# Fitting a nanobody to the strands and loop of a MaoC-like protein

A protein surface that mixes hydrocarbon, hydroxyl and charged groups makes competing demands on a binder, which must cover the nonpolar side chains without cutting the polar ones off from hydrogen-bond partners. Here that surface belongs to a MaoC-like domain-containing protein from the Patescibacteria group, and the binder is a nanobody. Every structure and effect described comes from computer prediction, not from measurement.

Target sequence: MKFEDINVGYETEPVLCSFSEEDIKAFAKLSGDQSPLHLDDGFARTKGYKGRLAHGLLVASKFSYLVGMVIPGKDSLYLSQNLNFHRPILAGEKFKVKGTVVSKSESTKIVEIKMEIFDSEGRVAVEGRALVKII

Starting nanobody: QVQLQESGGGLVQAGGSLRLSCAASGYTFSDLIMGWYRQAPGKEREFVAAIFTTGSTVYADSVKGRFTISRDNAKNTVYLQMNSLKPEDTAVYYCAAEHSRSSTKVYWGQGTQVTVSS

Predicted complex (target, then binder):
């Protein structure tokens, strides 16, 4: 998207996502976070969860998809991202990722994007804001 | 309309520090994206730093690690703390404001001179 075409209040169409056990194992290997909370259903159940959890940062990686593929897309530089983790996402759980443009700076060509992940019950699991420069 | 008033400019030795202030009025300050620009003689105005409504900041490469932009919404004021100043930082420094939600207009202050002696 060109900077001129990005309007404050624009919302992306929510994208339905999930991470398989195989995806989680791959991220555990890549990141080095081999915690049994993410790799062992039995361990996760002893902690009160229904099964193993996707890593919070793996779930949040879908915000990179929004920036790079949806808004603004390929002509962008991802400058910053804050994150708050409210609820876990289970292996195989369906979740939705959405972005909303909340401000834009004409002088810098930077947009601020509110980013949200909703769990399978529609509750906010992850939220944060990004600054992205359109180049 | 947003009105901007810069202060804190002056003469400083290389390696020294200076703090610029910019008071804003005429609109809700917490909805403004605030920034600093500078213009040296014979050069175009260049971006220095910006601070967004959430407190997120952006810096020009030439000032990263030396300058810090901050805001105090209770005082309707943005600051630029300039450390490790170099003669190349000599310029008129301008405060800038943009309404984050609805305006594409950039509001400018009148500028404050910063002179860094070698």

Numbering runs sequentially along each chain, without an antibody scheme. The target's strands place Leu79, Ile110 and Leu131 near the charged Glu112 and Arg129, and the strand carrying Val102 to Ser105 leads into a loop from Glu106 to Thr108. In the starting nanobody, CDR2 covers Ile110 and Leu131, while Glu98 of CDR3 and Tyr37 of the framework hydrogen-bond to the loop. Each mutant is made from the best design so far and compared with it.

## 1. Position 54

With serine in place of Thr54, the nanobody outperforms the starting design in silico. Threonine in this CDR2 position hydrogen-bonds to the target's Glu112 and presses against both Glu112 and Arg129. Serine, shorter by a methyl group, keeps only the hydrogen bond. The hydroxyl appears to be the useful part, and the methyl may crowd the charged pair. Ser54 is carried forward.

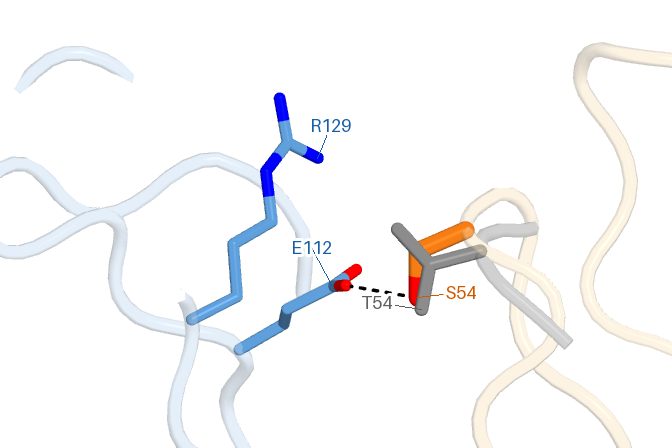
Serine in place of Thr54 beside target Glu112 and Arg129, with the old side chain gray, the new one orange and the target's residues blue. The close-ups each come from a single predicted structure, whose polar contacts are dashed; the discussion ignores those that don't recur across predictions.

## 2. Positions 53 and 101

Valine in place of Thr53, with lysine in place of Arg101, leaves the ranking essentially unchanged. Thr53 only grazes the target's Glu112, and valine makes no lasting contact. Lysine lies against target Val8 as arginine does, suggesting that either long side chain can serve. The binder's Val58 loses its contact with target Leu79. Neither edit is kept.

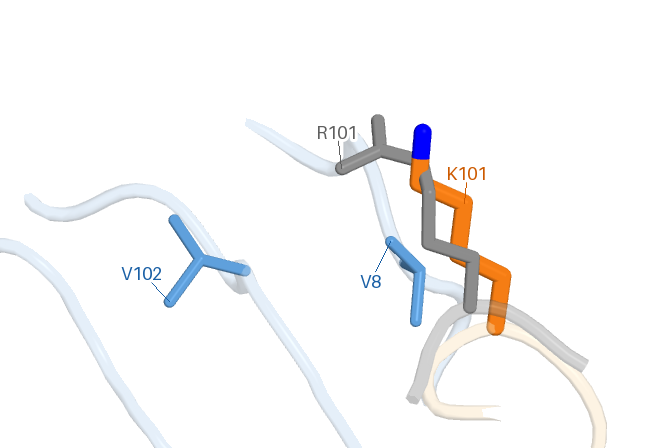
Lysine in place of Arg101, with target Val8 and Val102.

## 3. Positions 58, 100 and 106

This mutant has lysine in place of Val58, tryptophan in place of Ser100 and threonine in place of Val106. It ranks far worse and is discarded. No reliable complex is predicted, so only the old contacts are known: Val58 against target Leu79 and Ile110, Ser100 paired backbone to backbone with target Lys104, and Val106 against target Ser107. A charge on the nonpolar patch or an oversized ring beside the strand could each be responsible.

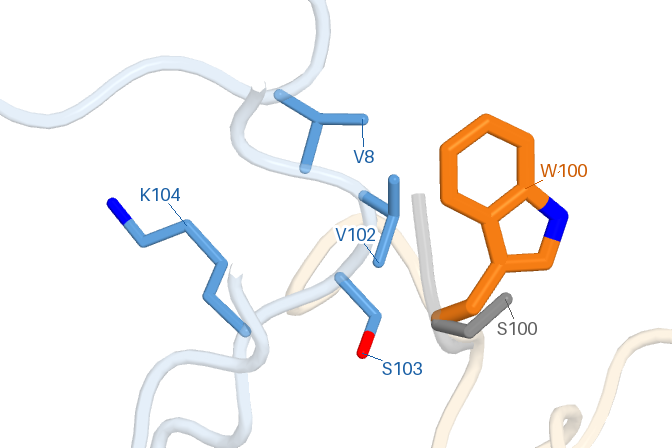
Tryptophan in place of Ser100, with target Val8, Val102, Ser103 and Lys104.

## 4. Positions 52, 100 and 106

Tyrosine in place of Phe52, glutamate in place of Ser100 and leucine in place of Val106 are together predicted to weaken binding greatly. The mutant has no dependable placement and is dropped. Phe52 ordinarily covers the target's Ser105, Ile110 and Leu131, where an added hydroxyl might lack room or a partner. The two CDR3 edits, beside target Lys104 and Ser107, could also be the cause.

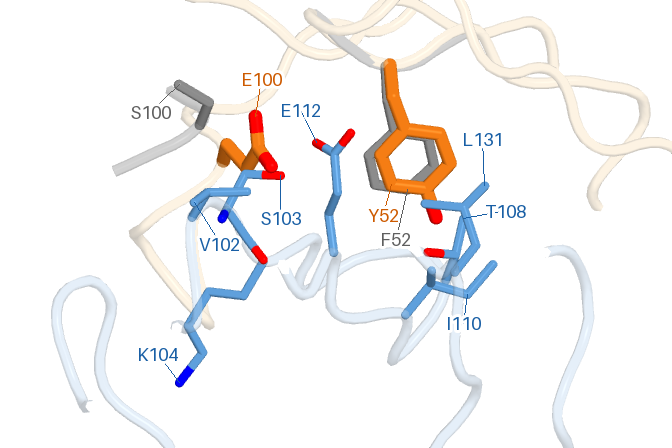
Tyrosine in place of Phe52 and glutamate in place of Ser100, laid onto the earlier pose near target Lys104, Ile110 and Leu131.

## 5. Positions 52, 98 and 100

Combining aspartate in place of Phe52, arginine in place of Glu98 and tyrosine in place of Ser100 gives a mutant that underperforms badly in silico. Its position on the target is uncertain. Glu98 normally hydrogen-bonds to target Ser105 and Ser107 and to the backbone of Glu106 and Ser107. Arginine, a donor, is unlikely to replace an acceptor there, and aspartate substitutes a charge for a nonpolar ring. None of the edits is retained.

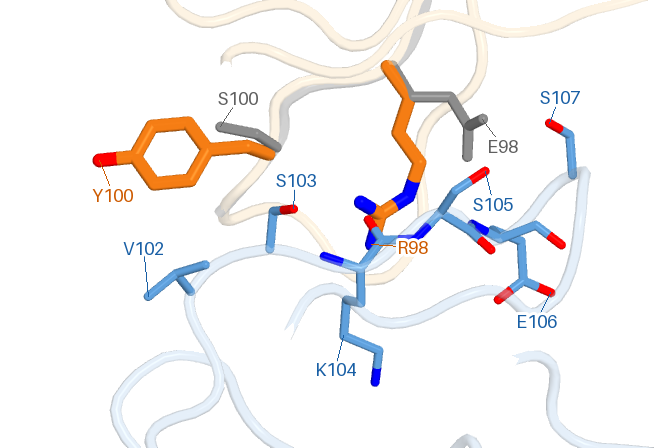
Arginine in place of Glu98 and tyrosine in place of Ser100, laid onto the earlier pose along target Val102 to Ser107.

## 6. Positions 56 and 57

Methionine in place of Ser56, with isoleucine in place of Thr57, is predicted to strengthen binding. Serine rests only on the target's Leu131, whereas the long, flexible methionine also reaches Ser80, Arg129 and Ala130. Position 57 just brushes Leu131 before and after. Wider coverage by methionine is a plausible explanation, although the edits are not tested apart. Both enter the best design so far.

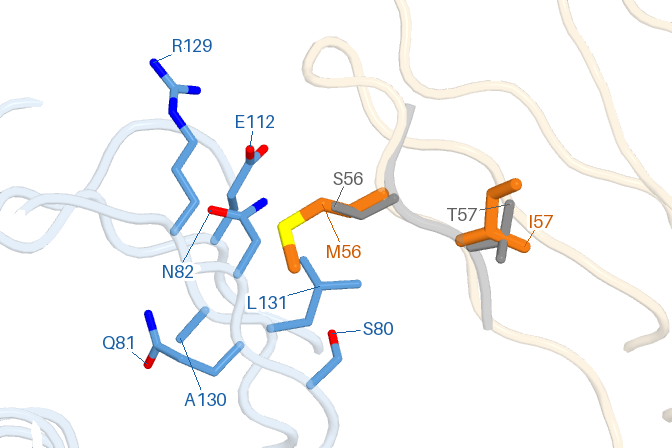
Methionine in place of Ser56 and isoleucine in place of Thr57, with target Ser80, Arg129, Ala130 and Leu131.

## 7. Positions 53, 100 and 106

With asparagine in place of Thr53, glycine in place of Ser100 and glutamate in place of Val106, the nanobody ranks much worse. Asparagine hardly meets the target, glycine preserves the backbone bond to target Lys104, and glutamate adds a hydrogen bond to the backbone of target Ser107. The binder's Arg101 does leave target Val8, but the contacts poorly explain so large a drop. Glycine may loosen CDR3. The mutant is set aside.

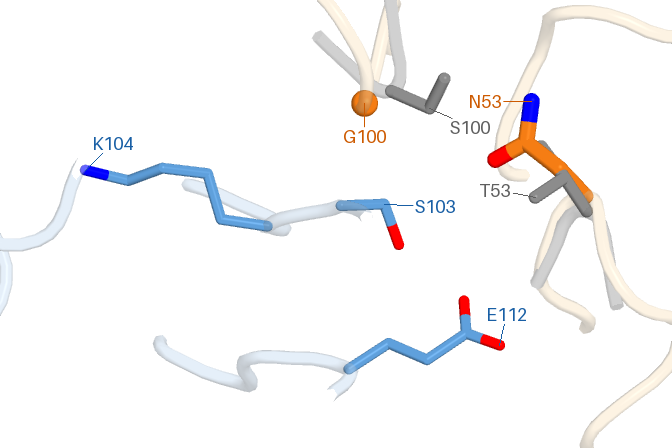
Glycine in place of Ser100 and asparagine in place of Thr53, with target Ser103, Lys104 and Glu112.

## 8. Positions 58, 100 and 101

Tyrosine in place of Val58, histidine in place of Ser100 and lysine in place of Arg101 together outperform the best design so far in silico. Tyrosine takes over the contacts with target Leu79 and Ile110. Histidine keeps the backbone pairing with target Lys104, lies against target Ser103, and adds hydrogen bonds to that serine and to the backbone of target Val102. Its compact polar ring seems well suited to this strand.

Lysine stays on target Val8, and the binder's Met56 now touches target Glu112. Since Lys101 brought no gain in mutant 2, the benefit probably comes from histidine, tyrosine or both. All three edits are kept.

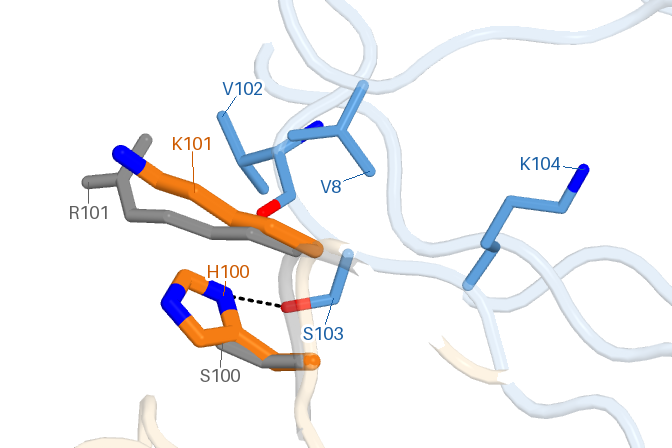
Histidine in place of Ser100 and lysine in place of Arg101, with target Val8, Val102, Ser103 and Lys104.

## 9. Positions 52, 58 and 100

Alanine in place of Phe52, aspartate in place of Tyr58 and tryptophan in place of His100 send the ranking down sharply. The prediction settles on no clear arrangement, and the edits are abandoned. Both rings covering the target's Ile110 are gone, and tryptophan is unlikely to reproduce histidine's bonds to target Val102 and Ser103. Any of these losses could matter.

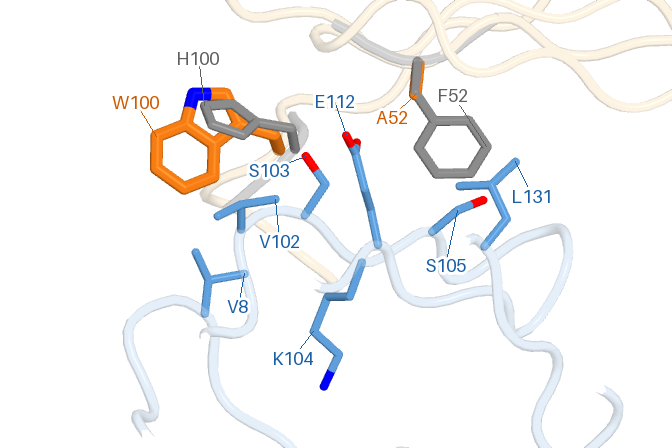
Tryptophan in place of His100 and alanine in place of Phe52, laid onto the earlier pose near target Val102, Ser103, Ser105 and Leu131.

## 10. Positions 53, 102 and 103

Proline in place of Thr53, glycine in place of Ser102 and alanine in place of Ser103 yield a mutant that ranks better. Proline skims target Ser103, as threonine does. Glycine comes just within reach of target Val8 and Lys104, where serine makes no stable contact. Alanine gives up packing against target Lys104 and grazes target Glu106.

Elsewhere, the binder's Phe52 gains contact with target Ser103, and Glu98 keeps its bonds to target Ser107 but stops packing against it. These small shifts do not clearly explain the gain, which may reflect the shapes of the binder's loops. All three edits go forward.

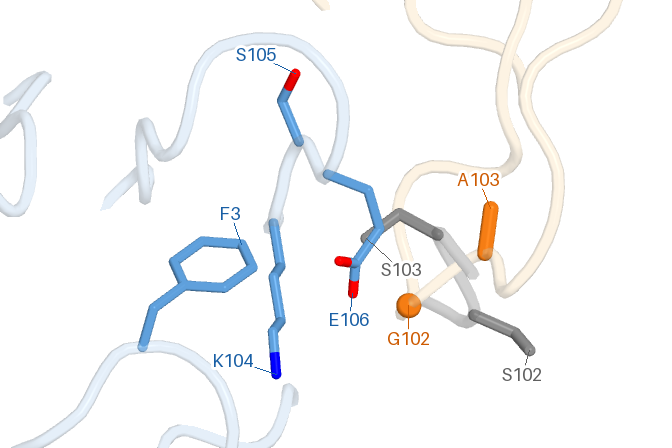
Alanine in place of Ser103 and glycine in place of Ser102, with target Phe3, Lys104, Ser105 and Glu106.

## 11. Positions 98 and 102

Glutamine in place of Glu98, with glutamate in place of Gly102, is predicted to weaken binding severely. Glutamine keeps the same contacts with target Ser105, Glu106 and Ser107, though a neutral amide generally accepts hydrogen bonds less strongly than a carboxylate. Glu102 finds no steady partner, and the binder's His100 loses its bond to the backbone of target Val102. Either weaker bonds or a reshaped CDR3 could account for the result. Both edits are rejected.

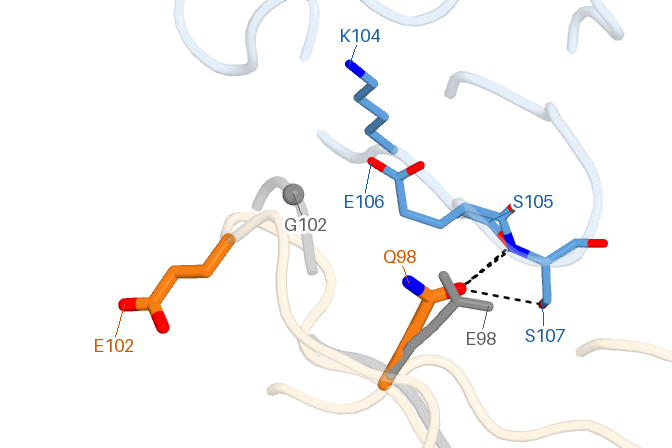
Glutamine in place of Glu98 and glutamate in place of Gly102, with target Lys104 to Ser107.

## 12. Positions 33, 54 and 98

A mutant bearing proline in place of Ile33, asparagine in place of Ser54 and glutamine in place of Glu98 underperforms by a wide margin in silico. No trustworthy pose emerges, and it is not pursued. Ile33 of CDR1 normally rests on target Ser105, and proline may distort the backbone there. Asparagine alters the group bonded to target Glu112. Gln98 recurs from mutant 11, which casts suspicion on it without isolating it.

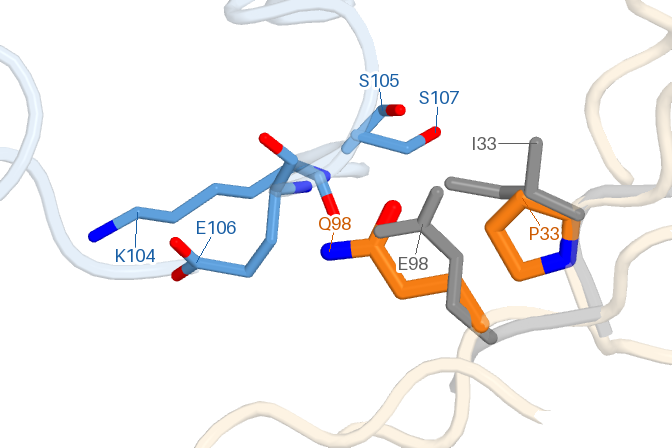
Glutamine in place of Glu98 and proline in place of Ile33, laid onto the earlier pose beside target Lys104 to Ser107.

## 13. Positions 52, 57 and 58

With isoleucine in place of Phe52, valine in place of Ile57 and leucine in place of Tyr58, the design ranks far worse. Phenylalanine spans the target's Ser103, Ser105, Ile110 and Leu131, but isoleucine meets only Glu112. Leucine still covers target Leu79 and Ile110, and position 57 remains marginal. The contacts point to the missing ring at 52, implying that shape matters as well as hydrophobicity. The edits are not adopted.

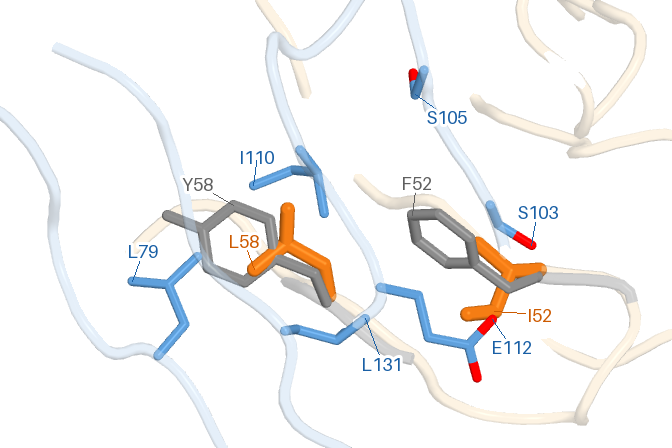
Isoleucine in place of Phe52 and leucine in place of Tyr58, with target Leu79, Ser105, Ile110, Glu112 and Leu131.

## 14. Position 54

Isoleucine in place of Ser54 is predicted to weaken binding markedly. It packs against the target's Glu112 and Arg129 but cannot supply serine's hydrogen bond to Glu112. The order of serine, then threonine, then isoleucine suggests that this charged pair favors a hydroxyl with little hydrocarbon around it. Ser54 stays.

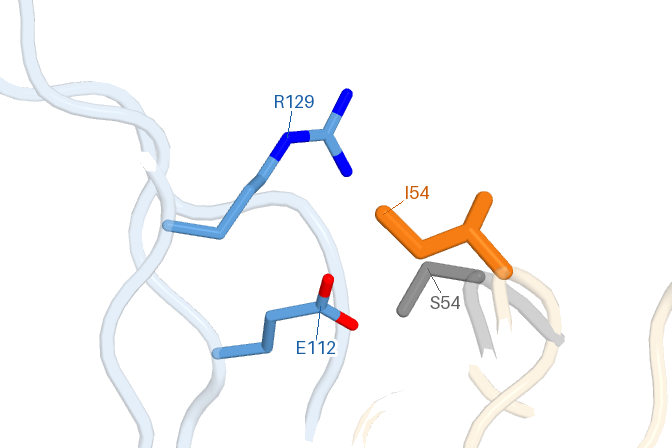
Isoleucine in place of Ser54, with target Glu112 and Arg129.

## 15. Positions 56, 100 and 101

Asparagine in place of Met56, serine in place of His100 and arginine in place of Lys101 rank much worse as a set. Asparagine hydrogen-bonds to target Asn82 and Glu112 and still touches Leu131, but leaves Arg129 and Ala130. Serine lacks histidine's bonds to target Val102 and Ser103, while arginine remains on target Val8. The binder's Phe52 also withdraws from target Ser103. The new polar contacts apparently fail to repay these losses, and the mutant is discarded.

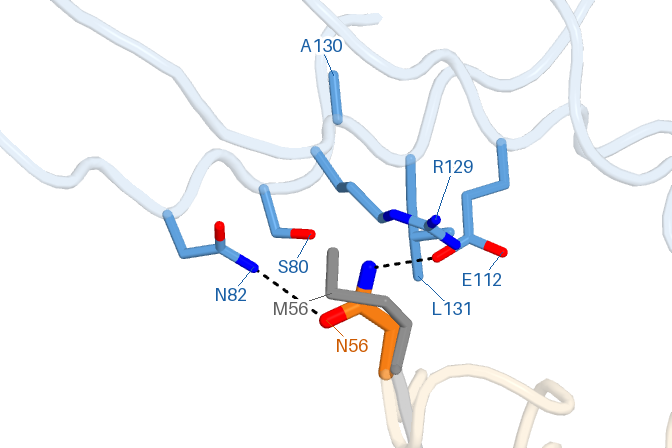
Asparagine in place of Met56, with target Asn82, Glu112, Arg129, Ala130 and Leu131.

## 16. Position 104

Serine in place of Thr104 makes no appreciable difference in silico. Neither side chain at this CDR3 position holds a contact with the target, so removing a methyl group presumably changes little. The binder keeps Thr104.

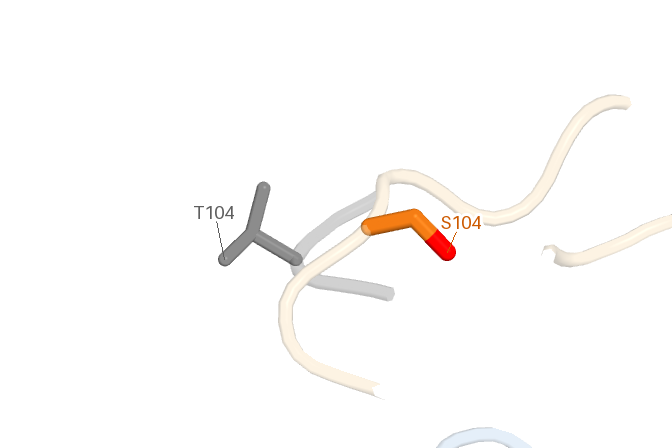
Serine in place of Thr104, with no target residue close enough to be drawn.

## 17. Positions 54, 57 and 58

Given glutamate in place of Ser54, leucine in place of Ile57 and arginine in place of Tyr58, the nanobody underperforms heavily in silico. The complex cannot be modelled with confidence. In the earlier pose, glutamate would face the like charge of target Glu112, and arginine would bring a charge to target Leu79 and Ile110. Both seem likelier causes than the conservative edit at the edge of target Leu131. None is carried forward.

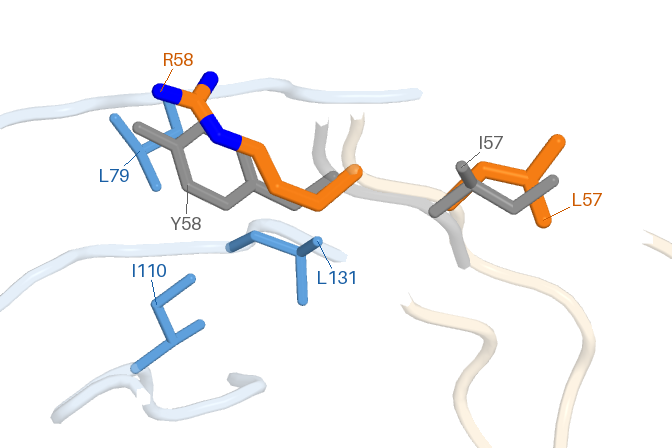
Arginine in place of Tyr58 and leucine in place of Ile57, laid onto the earlier pose near target Leu79, Ile110 and Leu131.

## 18. Positions 57, 100 and 102

Threonine in place of Ile57, glycine in place of His100 and serine in place of Gly102 are together predicted to weaken binding substantially. Glycine retains the backbone bond to target Lys104 but loses histidine's hold on target Val102 and Ser103, the likeliest cause. Threonine only brushes target Leu131, and the new serine has no lasting contact. The binder's Phe52 leaves target Ser103, while Met56 and Glu98 regain packing on target Ser80 and Ser107, respectively. The edits are dropped.

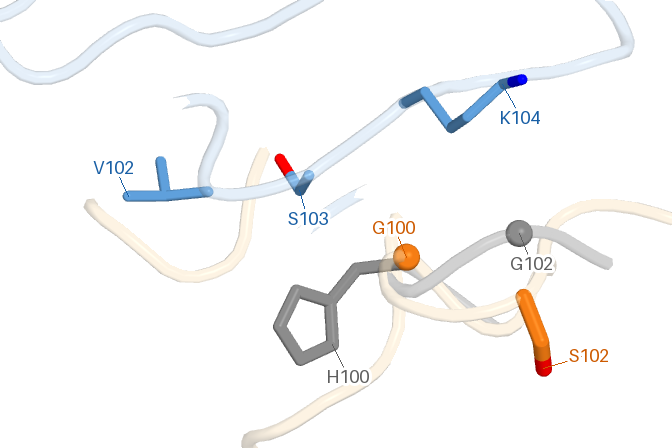
Glycine in place of His100 and serine in place of Gly102, with target Val102, Ser103 and Lys104.

## The resulting design

The best design overall is mutant 10, which ranks far better than the starting nanobody and has a confidently predicted interface. It carries Pro53, Ser54, Met56, Ile57 and Tyr58 in CDR2, and His100, Lys101, Gly102 and Ala103 in CDR3.

Final nanobody: QVQLQESGGGLVQAGGSLRLSCAASGYTFSDLIMGWYRQAPGKEREFVAAIFPSGMIYYADSVKGRFTISRDNAKNTVYLQMNSLKPEDTAVYYCAAEHHKGATKVYWGQGTQVTVSS

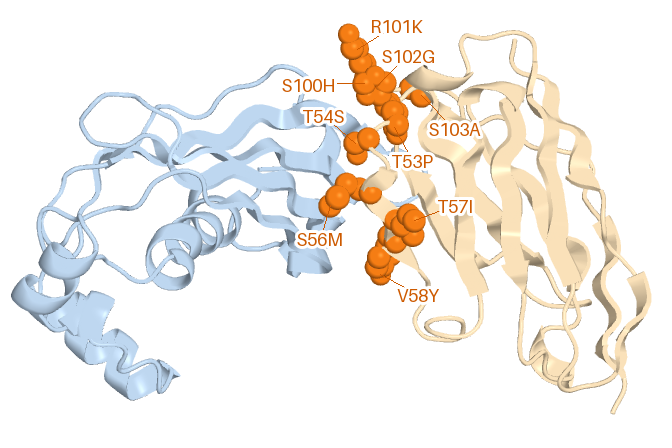
The whole final complex, with the target pale blue, the binder pale orange and the side chains that differ from the start as orange spheres.

## What this target wants from a binder

Over the target's Leu79, Ile110 and Leu131, the predictions favor broad, uncharged side chains: phenylalanine at binder position 52, methionine at 56 and tyrosine at 58. Beside target Glu112, they favor a small hydroxyl at 54, the only preference established by single edits.

Along the target's stretch from Val102 to Ser107, they favor well-placed hydrogen-bond partners, with histidine at binder position 100 and glutamate at 98. The binder's Ile33, Tyr37, Phe47 and Val106 support this strand and loop, and a long side chain at 101, lysine or arginine, covers target Val8. Pro53, Gly102 and Ala103 of the binder help as a group despite little direct contact.

The predictions argue against hydrocarbon bulk at 54. Less certainly, because the edits come in combinations, they also argue against replacing Phe52 or Glu98, putting a charge at 58, and using glycine or a large aromatic ring at 100.